# Designing a minibinder around a proline loop

A proline, its side chain closed into a rigid ring, sits in a loop of our target, a DOMON-like domain-containing protein from Sphingomonadaceae. A 74-residue minibinder is modelled with its strands against that loop. All structures and binding effects here are computed, and none has been measured.

Target: MPAYDLTPHPDHRGSAVRSIAVDARRGAGGVLRLDYRVRGAIDAVRWPEPAAHEFADLLWQHSCFEAFIGARGAAGYREYNLSPSSRFAIYAFDGHRDGMRNAADAIVTGQHFSRTADEARMSAVVRLDGLAQAPLWEVGLTMVIEEMSGAKALWALAHPEGTPDFHARDCFVARLAAPDAP

Starting binder: MSDKKKAFSLALAYKDHKGTTTYLIAPLEGVTEKEARAIFDAVASFYKSKGYSFLLKLFDKDNGNVILLKKREN

Structure prediction before any mutation:
């Protein structure tokens, strides 16, 4: 699949980042492979320091790589938050911001972060066992950028009208079919 | 310093001579704290020998505390 280009929310554009592109590829067994490429004045972005690879809440309060995955025809979805630090969170929902809980069966591996003055890269593999059998995933791709100034830019593949809402199901516009489906 | 085998994590950010900063996180499982501290020192010495700026932390995975921290600006 070609890269997905994110756009900033018009009311939360920020000034540091010029573009964000995401490669998102679905593999067998509920696997999602991700590669985010952030281009711009990367030293003007606040990047969390490295930490142990472990679950943590509130990662979106800082620069954070995110995605939302729902099976077509189901109201529920999973959200993952990946920090440059290596900390992660994966949540499950029954519907729009409803029934939030940790997705205890989800696994994050291969998480790697690097940057230059002009580009930051994050790659990871997320396994979502509970979604493995769904023929089609509807996917929202997003990112929170915290600038050194304290400003936050909100980037997504699609935004709803008005107030930012990464959880808006109509914005899960990437379509990832199960591989090798008959 | 405990002789019990535990889980630790090393967390590193280093900047190479091309200006690329790379994060490396490595679990250290089934080792004593003495062994984990020795590994921390060896990793710090290696990146110092490369002339890289770096930030290295050793975490205790049981409580999340930072046991050791080394930062070097080149």

The proline is target Pro50, flanked by Glu49, Ala51 and Ala52. Nearby, binder Tyr23 and Thr21 form backbone hydrogen bonds with target Phe113 and Arg115. Each round makes one replacement in the reference, the best binder so far.

## Facing the loop's alanines

Q: Binder Phe59 rests against target Ala51 and Ala52. Does tryptophan in place of Phe59 cost us predicted binding?

A: Yes, a great deal. The model cannot place this variant reliably, which suggests the larger double ring does not fit against the loop.

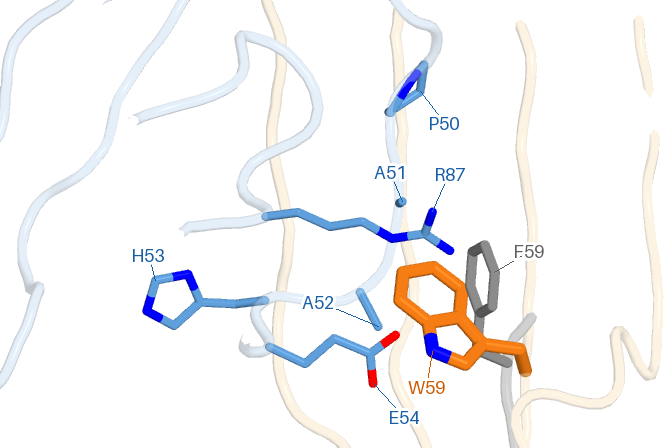
Tryptophan (orange) in place of Phe59 (gray), overlaid on the earlier pose, with target residues including Ala51 and Ala52 in blue. Each close-up shows one of several predicted models, with close polar atoms joined by dashes; the text follows the consensus of the predictions, so the two can differ.

Q: Binder Ala11 nestles against target Pro50 and Ala51. Lysine in place of Ala11: keep or toss?

A: Toss; predicted binding worsens sharply, and no dependable arrangement emerges. A snug spot for a methyl group probably cannot house a long, charged chain.

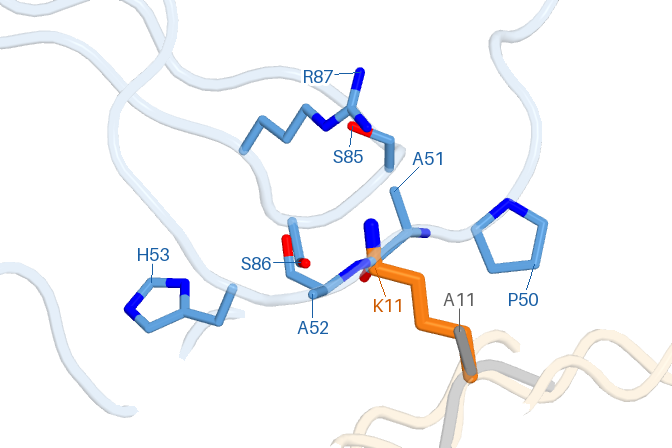
Lysine in place of Ala11, overlaid on the earlier pose near target Pro50 and Ala51.

## Along the target's strand

Q: Binder Thr20 leans on target Thr116. Is serine in place of Thr20 expected to increase affinity?

A: No; a large decrease is expected, with the binder's position uncertain. Serine lacks threonine's methyl group, so it may pack less well and favor the strand shape less.

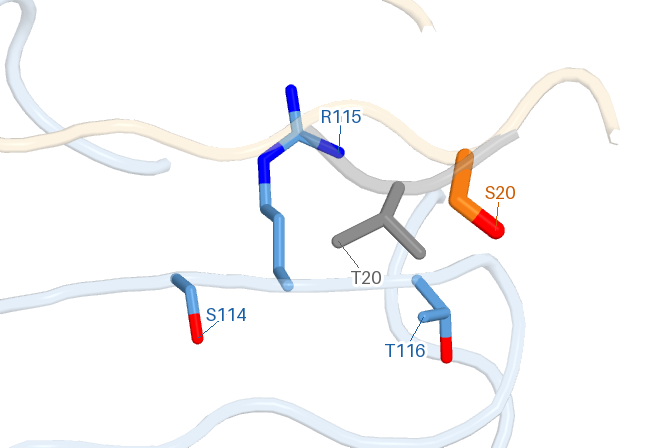
Serine in place of Thr20, beside target Ser114, Arg115 and Thr116.

Q: Binder Thr21 lies against target Arg115, their backbones hydrogen-bonded. Is leucine in place of Thr21 favorable or unfavorable?

A: Strongly unfavorable, the prediction says. Leucine retains both interactions, so the contacts do not explain the drop. Threonine's branching next to the backbone, which suits strands, may matter.

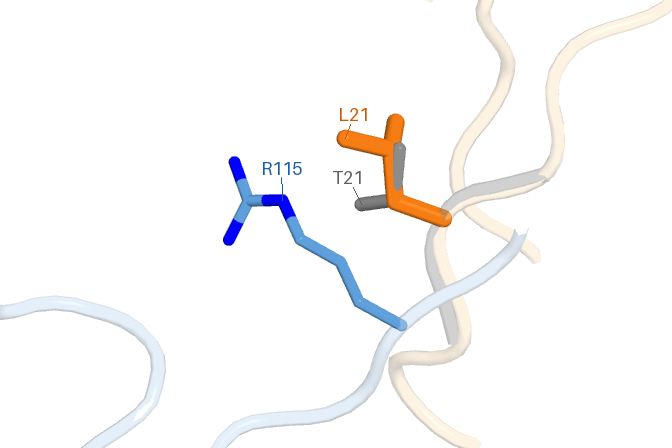
Leucine in place of Thr21, beside target Arg115.

## Across the loop, from Glu49 to Ala52

Q: Binder Ser9 touches target Ala52. Does lysine in place of Ser9 cost us anything?

A: Yes, much of the predicted binding is lost, and the model settles on no convincing complex. Lysine may be too long to sit this close to the loop.

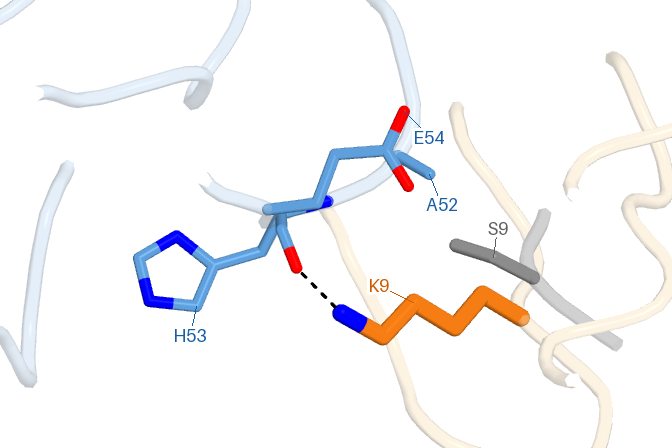
Lysine in place of Ser9, near target Ala52, His53 and Glu54.

Q: Binder Lys57 forms a salt bridge with target Glu49. Valine in place of Lys57: keep or toss?

A: Toss; modelled binding falls steeply, leaving no trustworthy pose. Valine is short and uncharged, so losing that charge pair is the likely cause.

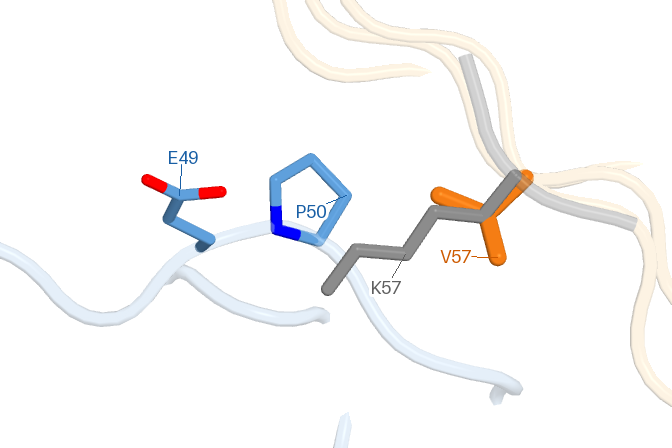
Valine in place of Lys57, near target Glu49 and Pro50.

Q: Back at binder Ser9, next to target Ala52, is leucine in place of Ser9 expected to increase affinity?

A: No; a large decrease is expected, and the docking is unreliable. Greasy leucine fares as poorly as charged lysine, pointing to size as the shared problem.

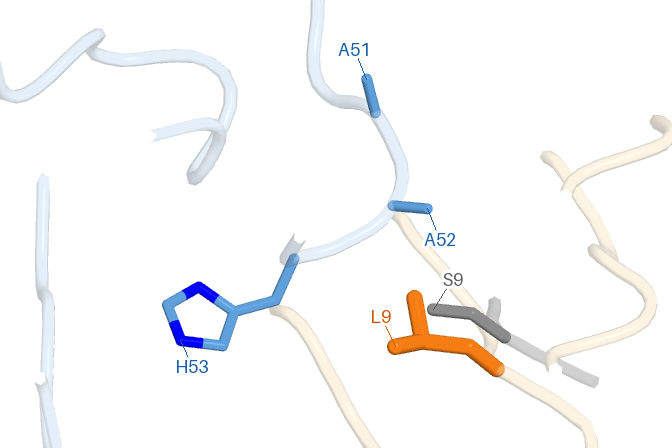
Leucine in place of Ser9, near target Ala51, Ala52 and His53.

Q: Binder Ala11 meets target Pro50 and Ala51. Is valine in place of Ala11 favorable or unfavorable?

A: Very unfavorable in the model, which finds no clear way to seat the binder. Even two extra carbons seem too many, reinforcing the idea of a tight fit.

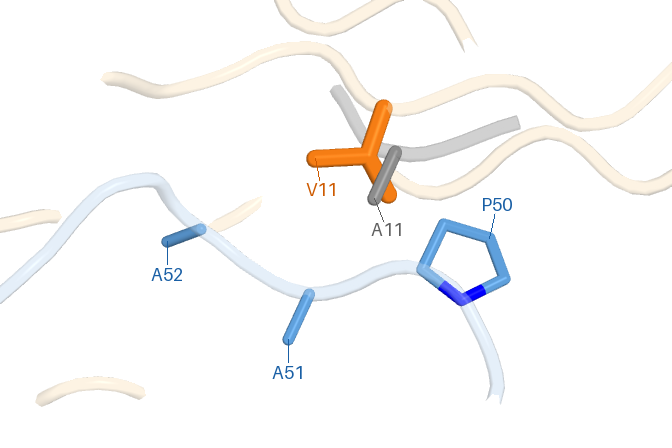
Valine in place of Ala11, against target Pro50, Ala51 and Ala52.

Q: Binder Ile25 contacts target Ala52 and Ser86. Does methionine in place of Ile25 cost us anything?

A: Yes, predicted binding declines. Methionine still reaches Ser86 but leaves Ala52. Its flexible, unbranched chain may fill the space less well than compact isoleucine.

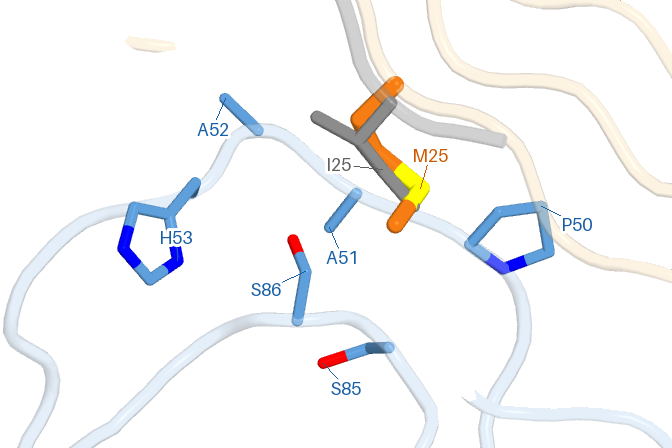
Methionine in place of Ile25, with target residues including Ala52 and Ser86.

Q: Binder Leu55 sits against target Glu49. Phenylalanine in place of Leu55: keep or toss?

A: Toss; computed binding is far weaker, and the complex is poorly defined. A rigid ring could crowd Glu49, which also pairs with binder Lys57.

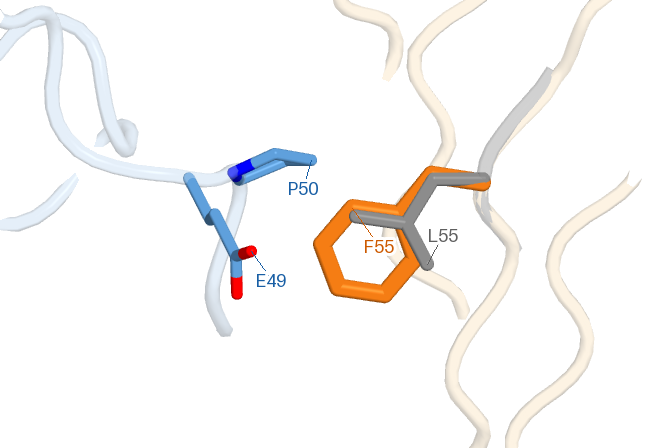
Phenylalanine in place of Leu55, near target Glu49 and Pro50.

Q: Binder Phe59 covers target Ala51 and Ala52. Is leucine in place of Phe59 expected to increase affinity?

A: No; a decrease is expected, though milder than with tryptophan. Leucine touches both alanines, and binder Lys57 gains a hydrogen bond to the target's Pro50 backbone. Phenylalanine may simply be the best-sized cover, with leucine too small and tryptophan too large.

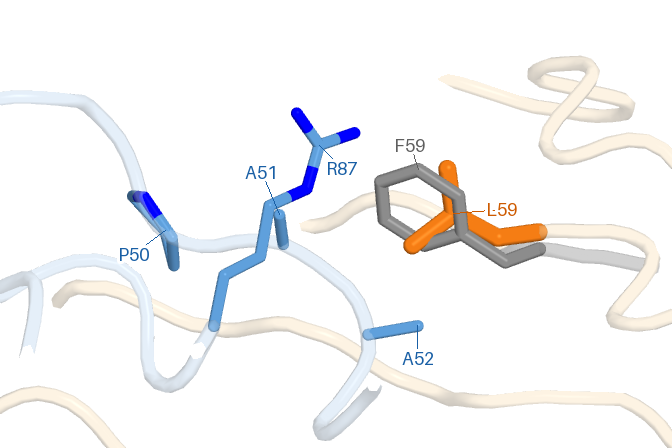
Leucine in place of Phe59, with target Pro50, Ala51, Ala52 and Arg87.

Q: Binder Ile25 spans target Ala52 and Ser86. Is glutamine in place of Ile25 favorable or unfavorable?

A: Unfavorable, as modelled. Like methionine, glutamine holds Ser86 and loses Ala52, although binder Leu55 now reaches target Pro50. Similar results from polar and nonpolar chains suggest that isoleucine's branched shape matters.

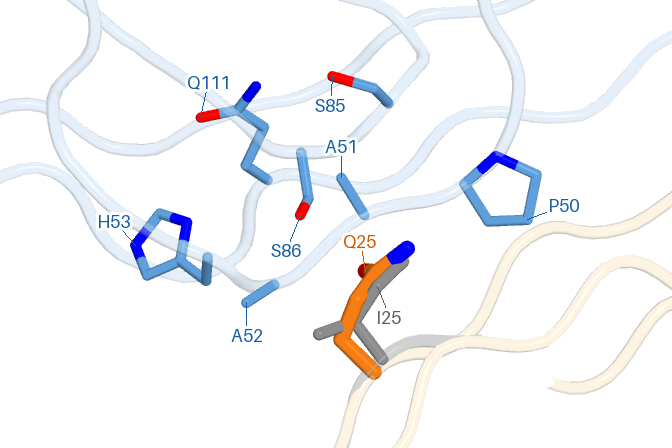
Glutamine in place of Ile25, with target residues including Ala52, Ser86 and Gln111.

## The margins of the loop

Q: Binder Leu12 only grazes target Pro50. Does alanine in place of Leu12 cost us anything?

A: No, it gains predicted binding and becomes the reference. Alanine also just brushes Pro50, but binder Ile25 now presses on that proline and Lys57 hydrogen-bonds to its backbone. The smaller side chain may act indirectly, letting the strands settle against the loop.

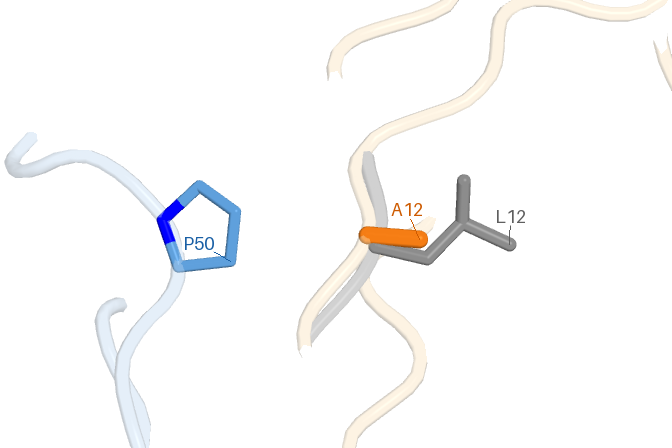
Alanine in place of Leu12, near target Pro50.

Q: In the new reference, binder Ser9 still touches target Ala52. Glutamate in place of Ser9: keep or toss?

A: Toss; predicted binding worsens. Glutamate keeps Ala52, touches target His53 and hydrogen-bonds to its backbone, as does binder Lys61. Meanwhile, binder Ile25 loses target Pro50 and Ala52. The added bonds apparently do not make up for a larger side chain, consistent with lysine and leucine here.

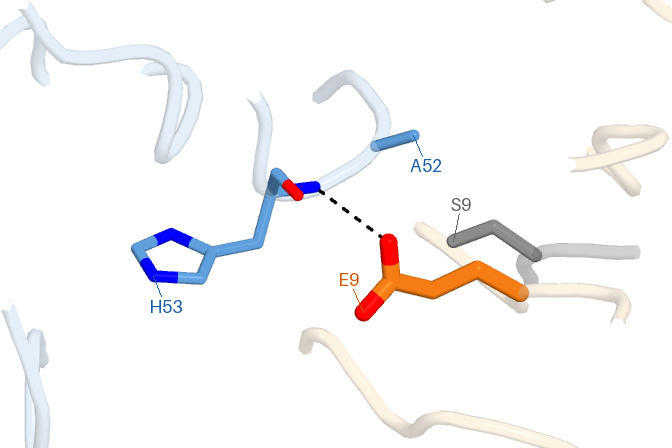
Glutamate in place of Ser9, beside target Ala52 and His53.

Q: Binder Val66, on the fourth strand, has no lasting contact with the target. Is lysine in place of Val66 expected to increase affinity?

A: Yes, an increase is expected, and it joins Ala12 in the reference. Lysine makes no persistent contact either, but neighboring binder Asn65 now lies against target Ala52 and Glu54, hydrogen-bonding to the latter. Binder Ile25 lets go of target Pro50 and Ala52, so those contacts are not essential. The benefit looks indirect, perhaps a shift that brings Asn65 into reach.

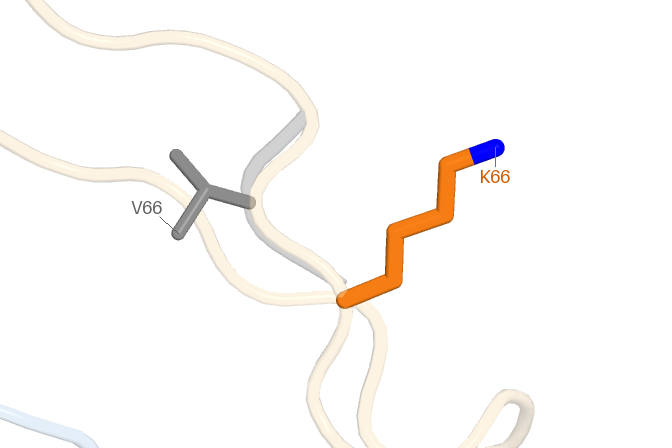
Lysine in place of Val66, with the previous binder overlaid on the new pose and no target residue close enough to draw.

## What this target wants

The best design carries alanine in place of Leu12 and lysine in place of Val66. It is predicted to bind far better than the start, with a confidently modelled interface.

Final binder: MSDKKKAFSLAAAYKDHKGTTTYLIAPLEGVTEKEARAIFDAVASFYKSKGYSFLLKLFDKDNGNKILLKKREN

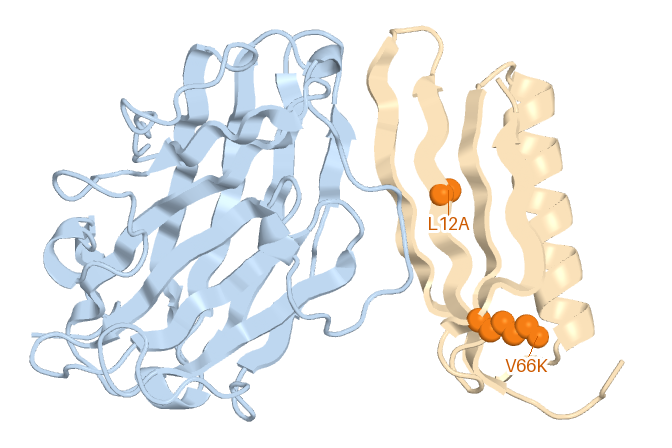
The final complex, with the target pale blue, the binder pale orange and the changed side chains as orange spheres.

The predictions favor small binder residues against the target's Pro50 to Ala52 stretch: serine at 9 and alanine at 11. They prefer phenylalanine at 59 over the two alanines, branched isoleucine at 25 by target Ser86, and threonines at 20 and 21 beside target Thr116 and Arg115. At target Glu49, they favor leucine at 55 and the positive charge of Lys57. Binder Arg72 also forms a salt bridge there in the final model.

Binder Tyr23 contacts target Glu49, Pro50, Pro84, Ser85 and Phe113, and hydrogen-bonds to the backbones of Pro48 and Phe113. It looks central, but was never varied. Nor were binder Ala13, against target Pro50, or Asn65, against target Glu54.

The models argue against adding bulk at binder positions 9, 11, 55 and 59, removing the charge at 57, or trusting extra hydrogen bonds alone. Both predicted gains come from positions with little or no target contact, where a replacement seems to help nearby residues meet the loop.